# A minibinder for an AA1-like protein

The target is an AA1-like domain-containing protein from the apple scab fungus *Venturia inaequalis*.

Target sequence: MLSSNILLSLVSLVATTTSAGKVFTGAAYTVNTLAVGNSPEGKFTLSFLVKDPEPLAPTTATCGTTWTGPAFPTQWIPCETNSVDFKLNSFKDIEDFEIQVKHSYRDPSVGKPPQDKVTTFAQAAFSAPENLTCSDSSCTLTVKGSALLPVWAAVA

Starting binder: MTVTVEHTVGDRTFTVEVDEELADDARDVLSEGLKELVEEQAKALGANEFIIKVRGKEYTVVE

Predicted complex (target, then binder):
């Protein structure tokens, strides 16, 4: 009954997905080897490996930056792979921050070049990460294993 | 039920009609993603419509 209401909208999306190709097909990126560090001089480092499993353009990128507080960078920062950029949505400290990652690729079902470009956006917050390692008054916090960055939007 | 969201890139203004509950998210997608597309596609004739997908819903952005 009520499930039929949701399925009617989902059926429409599924039909569009199969016939036209989608603006995006992935549900999440994964992040590995995430590390955030500080120093007593107020310098911060961030590094991570991100993977978008998107079948049209499976991509892995190494991302990171450094900055001096108290303000954090708010612009998009290119990763080592040209098609991937990241930004800090927020940064309270190395134990409480949010990153967003975008990935651009070509999808011929959306249009002809240059109108075939799709960009997907994924983000997640990290709070109270488990592992803090300190040496010489500098601390690094790492996230063990992989973390998901859900895709929440796309533009084409 | 729907609202119009605007975003300007340079001197070009783009609008999209979205469900009211997604207006803030749509504004964010436009501000974060539309500039690069508009600038790249400005070299191609007729590039004045774009698509956004926000929380699983798809909308057409027009100039």
């Amino acid at each position: 009954m009520l499930s039929s209401n949701i399925l009617l909208s989902l059926v429409s999306l599924v039909a569009t997905t199969t016939s036209a190709g989608k603006v995006f097909t992935g549900a999440a990126y994964t992040v590995n080897t995430l590390a955030v560090g500080n120093s007593p001089e107020g310098k911060f480092t961030l590094s991570f490996l991100v993977k978008d499993p998107e079948p049209l353009a499976p991509t892995t990128a190494t991302c990171g930056t450094t900055w001096t507080g108290p303000a954090f960078p708010t612009q998009w920062i290119p990763c080592e792979t040209n098609s991937v950029d990241f930004k800090l949505n927020s940064f309270k400290d190395i134990e409480d921050f949010e990153i967003q990652v975008k990935h651009s690729y070509r999808d011929p079902s959306v249009g002809k070049p240059p109108q075939d470009k799709v960009t997907t956006f994924a983000q997640a917050a990290f709070s109270a990460p488990e592992n803090l390692t300190c040496s010489d008054s500098s601390c690094t916090l790492t996230v063990k294993g992989s973390a998901l960055l859900p895709v929440w939007a796309a533009v084409a | 039920m729907t609202v119009t969201v605007e975003h300007t890139v340079g001197d070009r203004t783009f609008t999209v009609e979205v469900d009211e509950e997604l207006a803030d998210d749509a504004r964010d997608v436009l501000s974060e993603g539309l500039k690069e597309l508009v600038e790249e596609q400005a070299k191609a004739l007729g590039a004045n419509e774009f698509i956004i997908k926000v929380r699983g819903k798809e909308y057409t952005v027009v100039e």

The target's site includes a strand from Trp152 to Ala156, aromatic Trp76 and Phe121, basic Lys87, Lys102, Arg106 and Lys117, and a loop carrying Pro114 and Gln115. The 63-residue binder lays its first helix across this surface and pairs its third strand with the target's strand.

All structures here are modeled, so treat every binding effect as a prediction, not a measurement. Each mutant alters the baseline, the best binder so far.

## The binder's helix and loops

If leucine 37 to phenylalanine and leucine 45 to alanine are applied, predicted binding drops sharply. Leu37 nestles against target Lys117, Val155 and Ala156, whereas Phe37 finds no lasting contact, and binder Gln41 loses the target loop. The ring may fit poorly, though the second mutation could contribute.

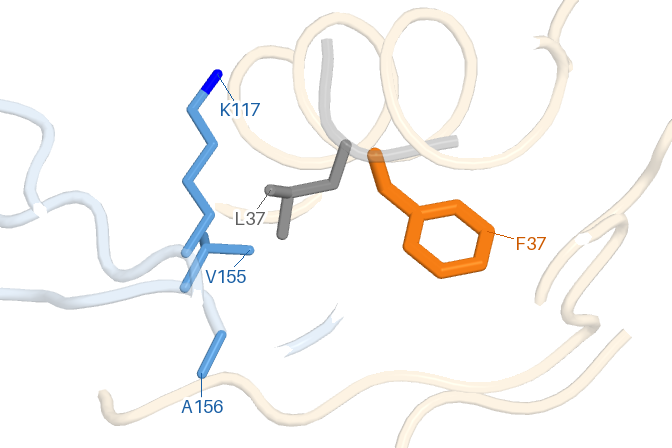
Leucine 37 to phenylalanine near target Lys117, Val155 and Ala156, with the old side chain gray, the new orange and the target blue. The close-ups each come from a single predicted structure, whose polar contacts are dashed; the text counts only contacts that most of the models share.

The expectation is that glycine 33 to alanine with arginine 55 to glutamine greatly weakens binding. Gly33 lies close to target Phe121 and Val155, and Arg55 rests on target Trp152. The mutant has no reliable modeled placement, so the cause is unclear.

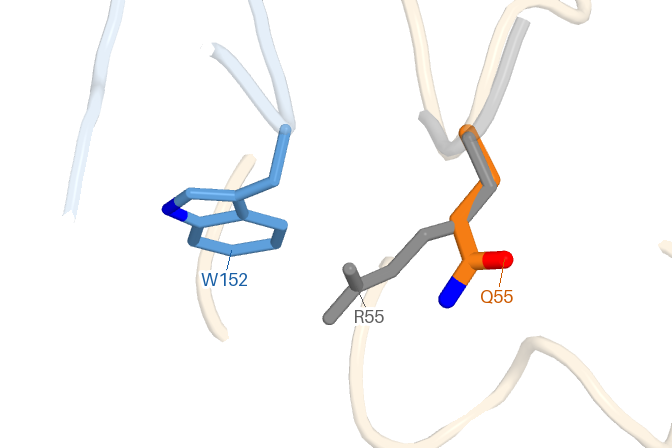
Arginine 55 to glutamine, overlaid on the baseline pose, beside target Trp152.

The binder bearing glycine 46 to arginine and valine 54 to glutamate is predicted to stick far worse than the baseline. The original residues only graze target Gln115 and Trp152, respectively, yet the mutant cannot be placed with confidence. Disturbing the binder's own fold is one possible explanation.

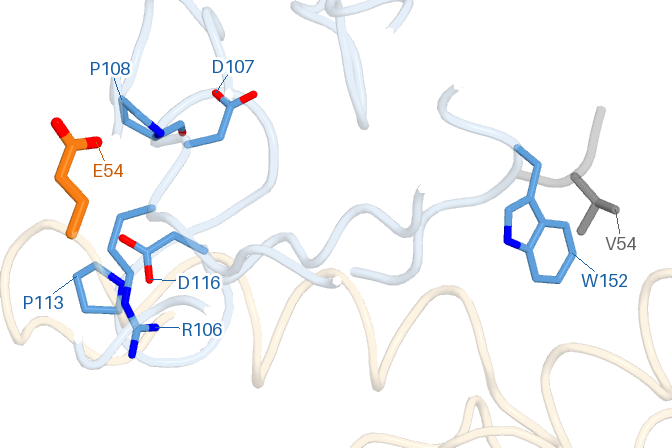
Valine 54 to glutamate, overlaid on the baseline pose, with target residues including Arg106, Asp116 and Trp152.

If glycine 56 to tryptophan is introduced, the computed verdict is severe impairment. Gly56 has no persistent target contact, so contacts cannot explain why the pose becomes uncertain. The loop may need a backbone shape that glycine adopts easily.

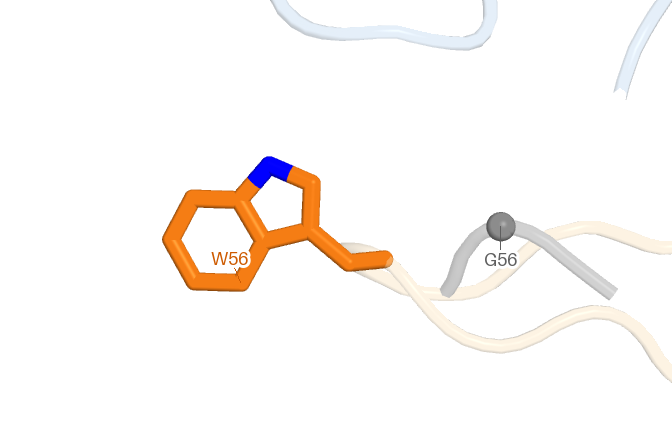
Glycine 56 to tryptophan, with no target residue close enough to draw.

Set against the baseline, the mutant with glycine 33 to alanine and leucine 45 to asparagine has far inferior predicted binding. No dependable pose emerges. Ala33 may crowd target Phe121 and Val155, but the mutation at Leu45, near target Gln115, could also matter.

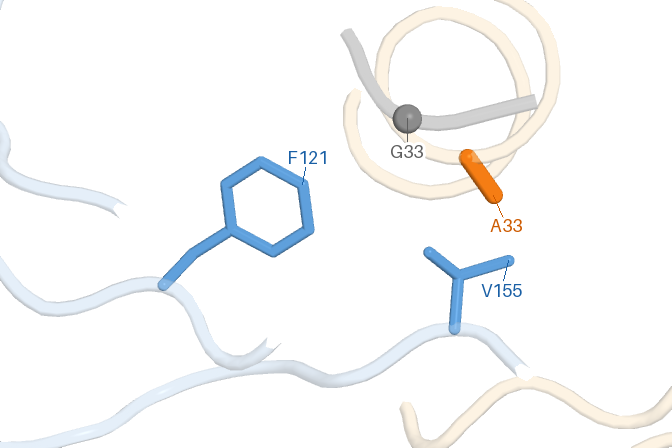
Glycine 33 to alanine, overlaid on the baseline pose, near target Phe121 and Val155.

## The helix end and the pairing strand

Carrying glutamine 41 to arginine and lysine 53 to valine, the binder is predicted to attach more firmly. Arg41 keeps contact with target Gln115 but gives up the hydrogen bond to Pro114's backbone, while binder Glu40 now leans on that proline. Val53 trades target Phe24 for Val23 and Thr25, retaining the backbone bond to Ala154. Valine suits strands, but neither mutation can be credited alone. Both enter the baseline.

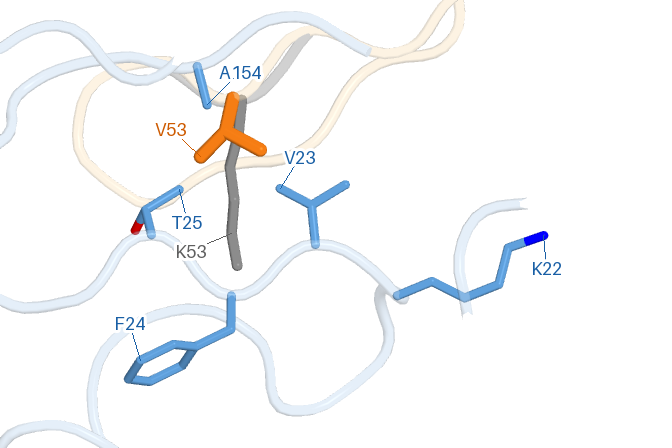
Lysine 53 to valine, with target Val23, Phe24, Thr25 and Ala154.

If phenylalanine 50 to valine is applied, modeled binding falls steeply. Phe50 presses on target Ala156, which the smaller valine hardly reaches. Binder Leu37 also loses Ala156, and binder Glu32 shifts its salt bridge from target Lys87 to Lys102. The ring may brace the helix as well.

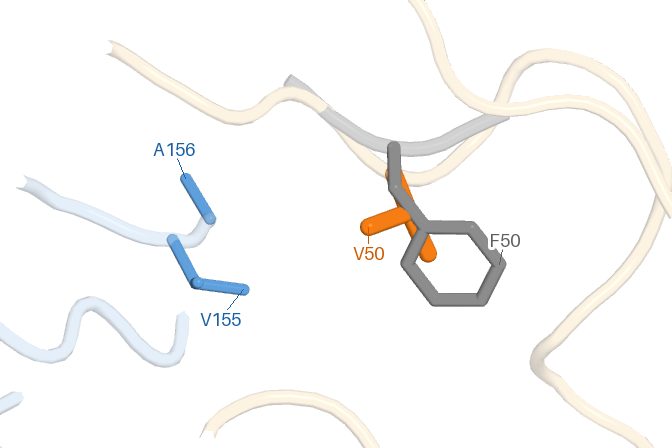
Phenylalanine 50 to valine, beside target Val155 and Ala156.

The forecast is that phenylalanine 50 to tryptophan weakens binding. The larger ring only brushes target Ala156, and a salt bridge gained between binder Glu36 and target Lys102 does not compensate. Fit seems to matter more than bulk.

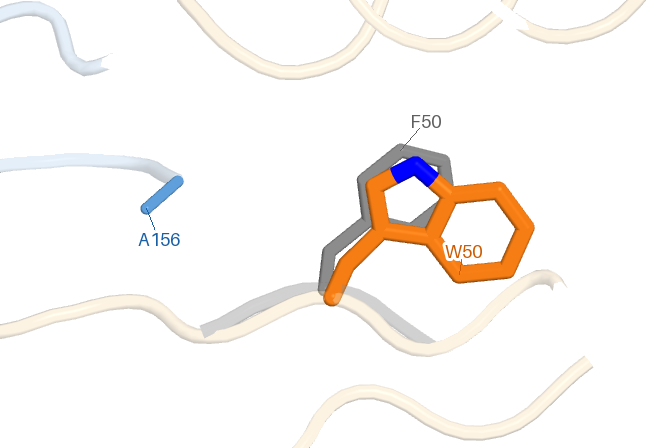
Phenylalanine 50 to tryptophan, beside target Ala156.

The binder bearing arginine 55 to threonine is expected to stick much worse than the baseline. The backbone hydrogen bond to target Trp152 survives, but the packing disappears. Arginine's long side chain probably covers the tryptophan in a way threonine cannot.

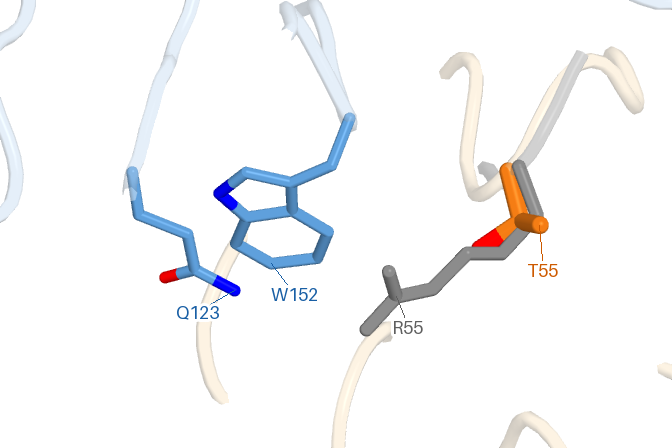
Arginine 55 to threonine, near target Gln123 and Trp152.

## The helix face and the neighboring strand

If glutamate 32 to lysine and glutamate 40 to aspartate are introduced, the predicted verdict is major impairment. Lys32 replaces a salt bridge to target Lys87 with like charges side by side, and loses the hydrogen bond to target Trp76. Asp40 keeps its bridge to target Arg106 but not Lys117, and the binder shifts. Repulsion is a plausible contributor.

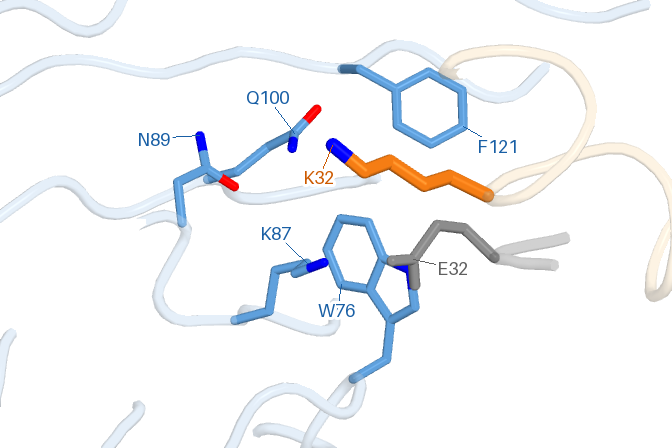
Glutamate 32 to lysine, with target residues including Trp76, Lys87 and Phe121.

Compared with the baseline, the mutant with leucine 37 to lysine and valine 54 to alanine shows far inferior computed binding. Its placement is unresolved. A positive charge probably suits neither target Lys117 nor the nonpolar Val155 and Ala156, though shrinking Val54 may also hurt.

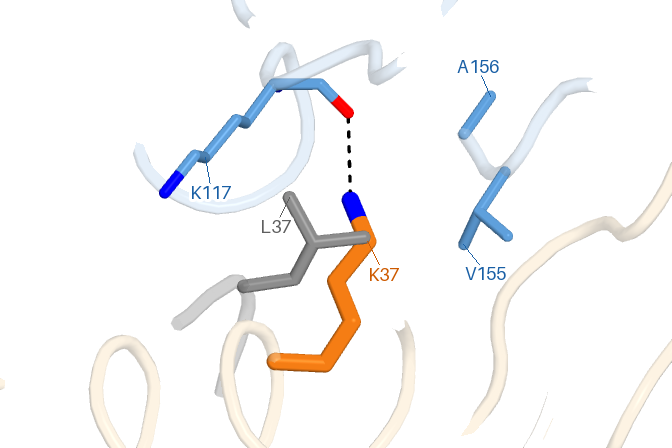
Leucine 37 to lysine, overlaid on the baseline pose, near target Lys117, Val155 and Ala156.

Carrying valine 53 to methionine, the binder is expected to attach about as firmly. Met53 leaves target Val23 and Thr25 for Phe24, Trp152, Ala153 and Ala154, preserving the backbone bond. The wider reach brings no clear gain, so Val53 stays.

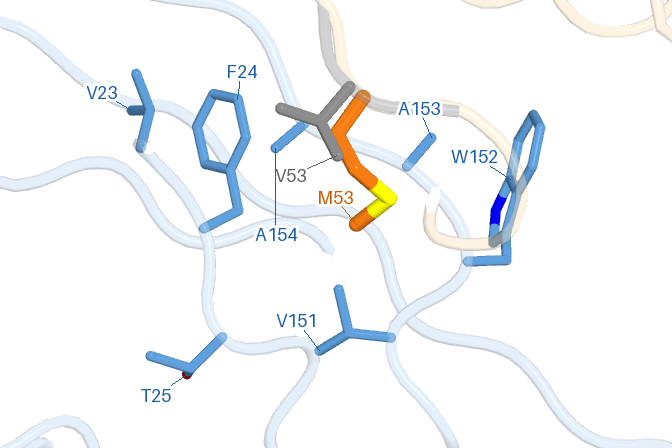
Valine 53 to methionine, with target Val23 to Thr25 and Val151 to Ala154.

If glutamate 32 to tryptophan and arginine 41 to serine are applied, predicted binding goes down. Trp32 lies against target Trp76, Gln100 and Phe121 but makes neither the hydrogen bond nor the salt bridge. Ser41 loses target Gln115. Either loss could be responsible.

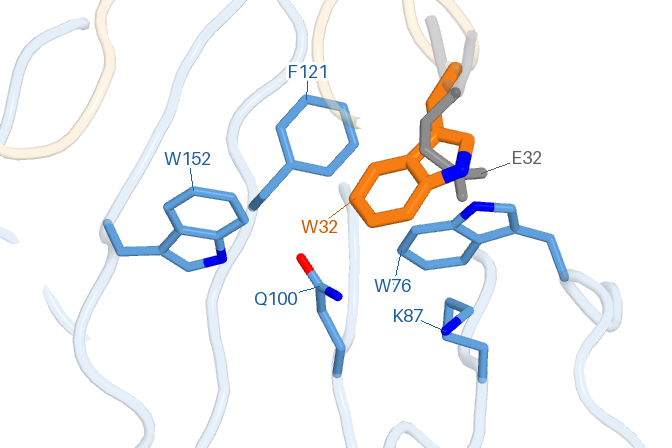
Glutamate 32 to tryptophan, with target residues including Trp76, Lys87 and Phe121.

The prediction is that glutamate 32 to aspartate strengthens binding. Asp32 retains the hydrogen bond to target Trp76, the packing against Trp76 and Phe121, and the salt bridge to Lys87. Its backbone also gains a hydrogen bond to target Lys102, perhaps because the shorter acid lets the helix settle closer. Asp32 joins the baseline.

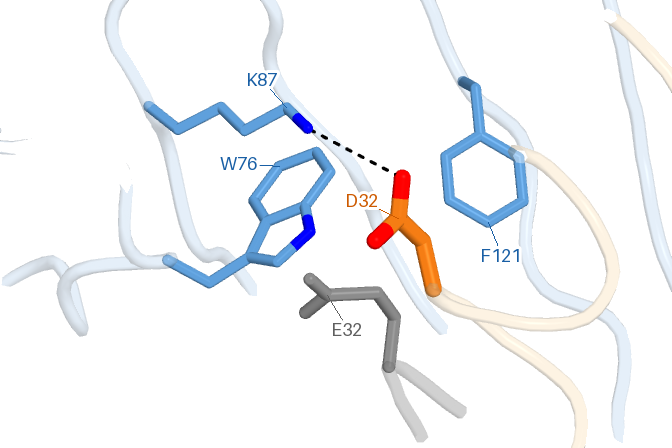
Glutamate 32 to aspartate, with target Trp76, Lys87 and Phe121.

## Around the target's Phe121 and Trp152

The binder bearing valine 29 to isoleucine and leucine 34 to lysine is modeled to stick far worse than the baseline. Ile29 touches target Ala153 as well as Trp152, while Lys34 loses leucine's faint contact with target Val155. The binder moves, and Asp32 loses its hydrogen bonds. Extra bulk or a misplaced charge could be the cause.

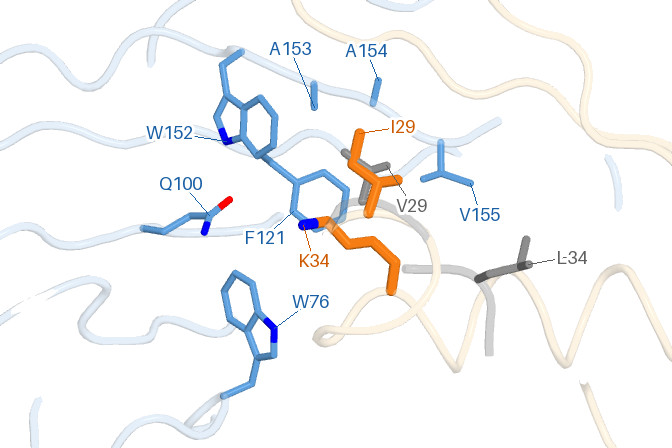
Valine 29 to isoleucine and leucine 34 to lysine, with target residues including Trp152, Ala153 and Val155.

If glycine 33 to asparagine is introduced, the modeled verdict is heavy impairment. Asn33 presses on target Phe121 and Val155, but the pose shifts: binder Asp32 loses target Lys102 and Phe121, and binder Leu37 loses target Lys117. Together with the alanine mutants, this suggests that a side chain here wedges the helix away.

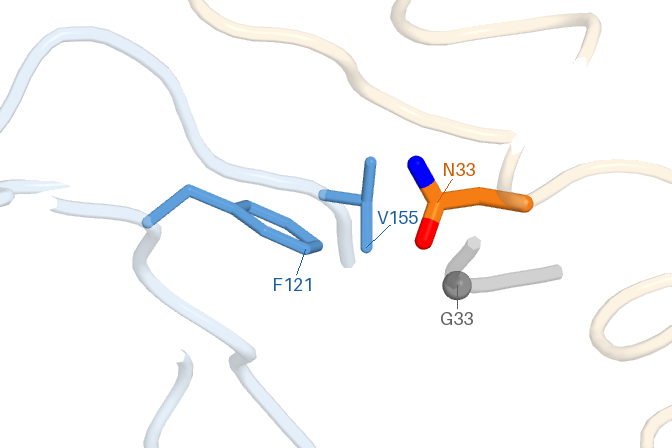
Glycine 33 to asparagine, beside target Phe121 and Val155.

Set against the baseline, the arginine 55 to glutamate mutant has inferior predicted binding. Like threonine, glutamate keeps the backbone bond to target Trp152 but loses the packing, again suggesting that arginine's side chain matters.

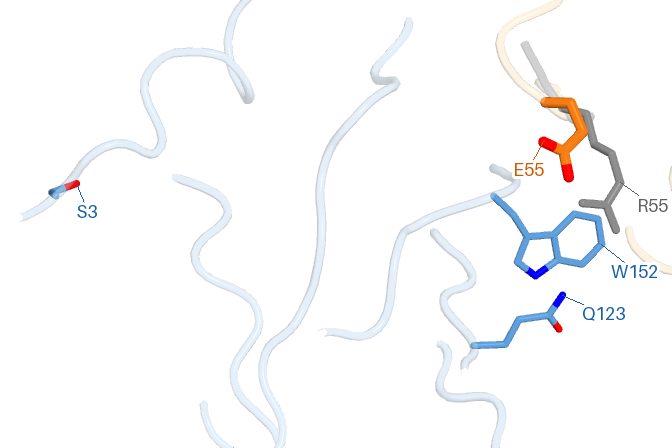
Arginine 55 to glutamate, near target Ser3, Gln123 and Trp152.

Carrying aspartate 25 to proline and valine 29 to arginine, the binder is predicted to attach far less firmly. Both original residues rest on target Trp152, and the mutant has no trustworthy pose. Proline may distort the helix, or arginine may be too large.

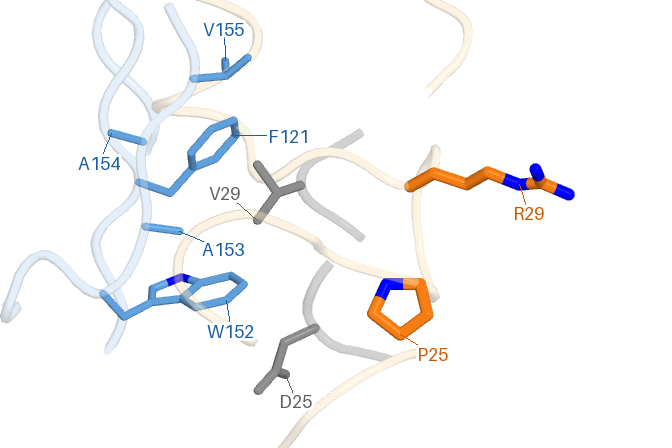
Valine 29 to arginine and aspartate 25 to proline, overlaid on the baseline pose, near target Phe121 and Trp152 to Val155.

## The whole interface

The best design combines glutamate 32 to aspartate, glutamine 41 to arginine and lysine 53 to valine. Its interface is confidently modeled, and its predicted binding is far better than the starting binder's.

Final binder: MTVTVEHTVGDRTFTVEVDEELADDARDVLSDGLKELVEERAKALGANEFIIVVRGKEYTVVE

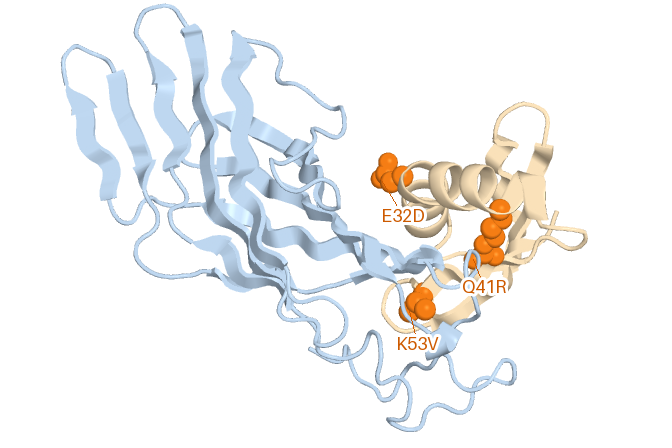
The final complex, with the target pale blue, the binder pale orange and the changed side chains as orange spheres.

The predictions favor a binder whose backbone at positions 51, 53 and 55 pairs with target Ala156, Ala154 and Trp152. Nonpolar Leu37, Phe50 and Ile52 cover the end of that target strand, while Asp25, Val29, Val54 and Arg55 surround Trp152. Position 53 accepts valine or methionine.

On the helix, they favor a short acid at 32 for target Trp76 and Lys87, with Glu36 and Glu40 facing target Lys117 and Arg106, and Arg41 and Leu45 against target Gln115.

Single mutations argue against giving up glycine at 33 or 56, resizing Phe50 or shortening Arg55. Paired mutations warn, less conclusively, against positive charge at 29, 32, 34 or 37.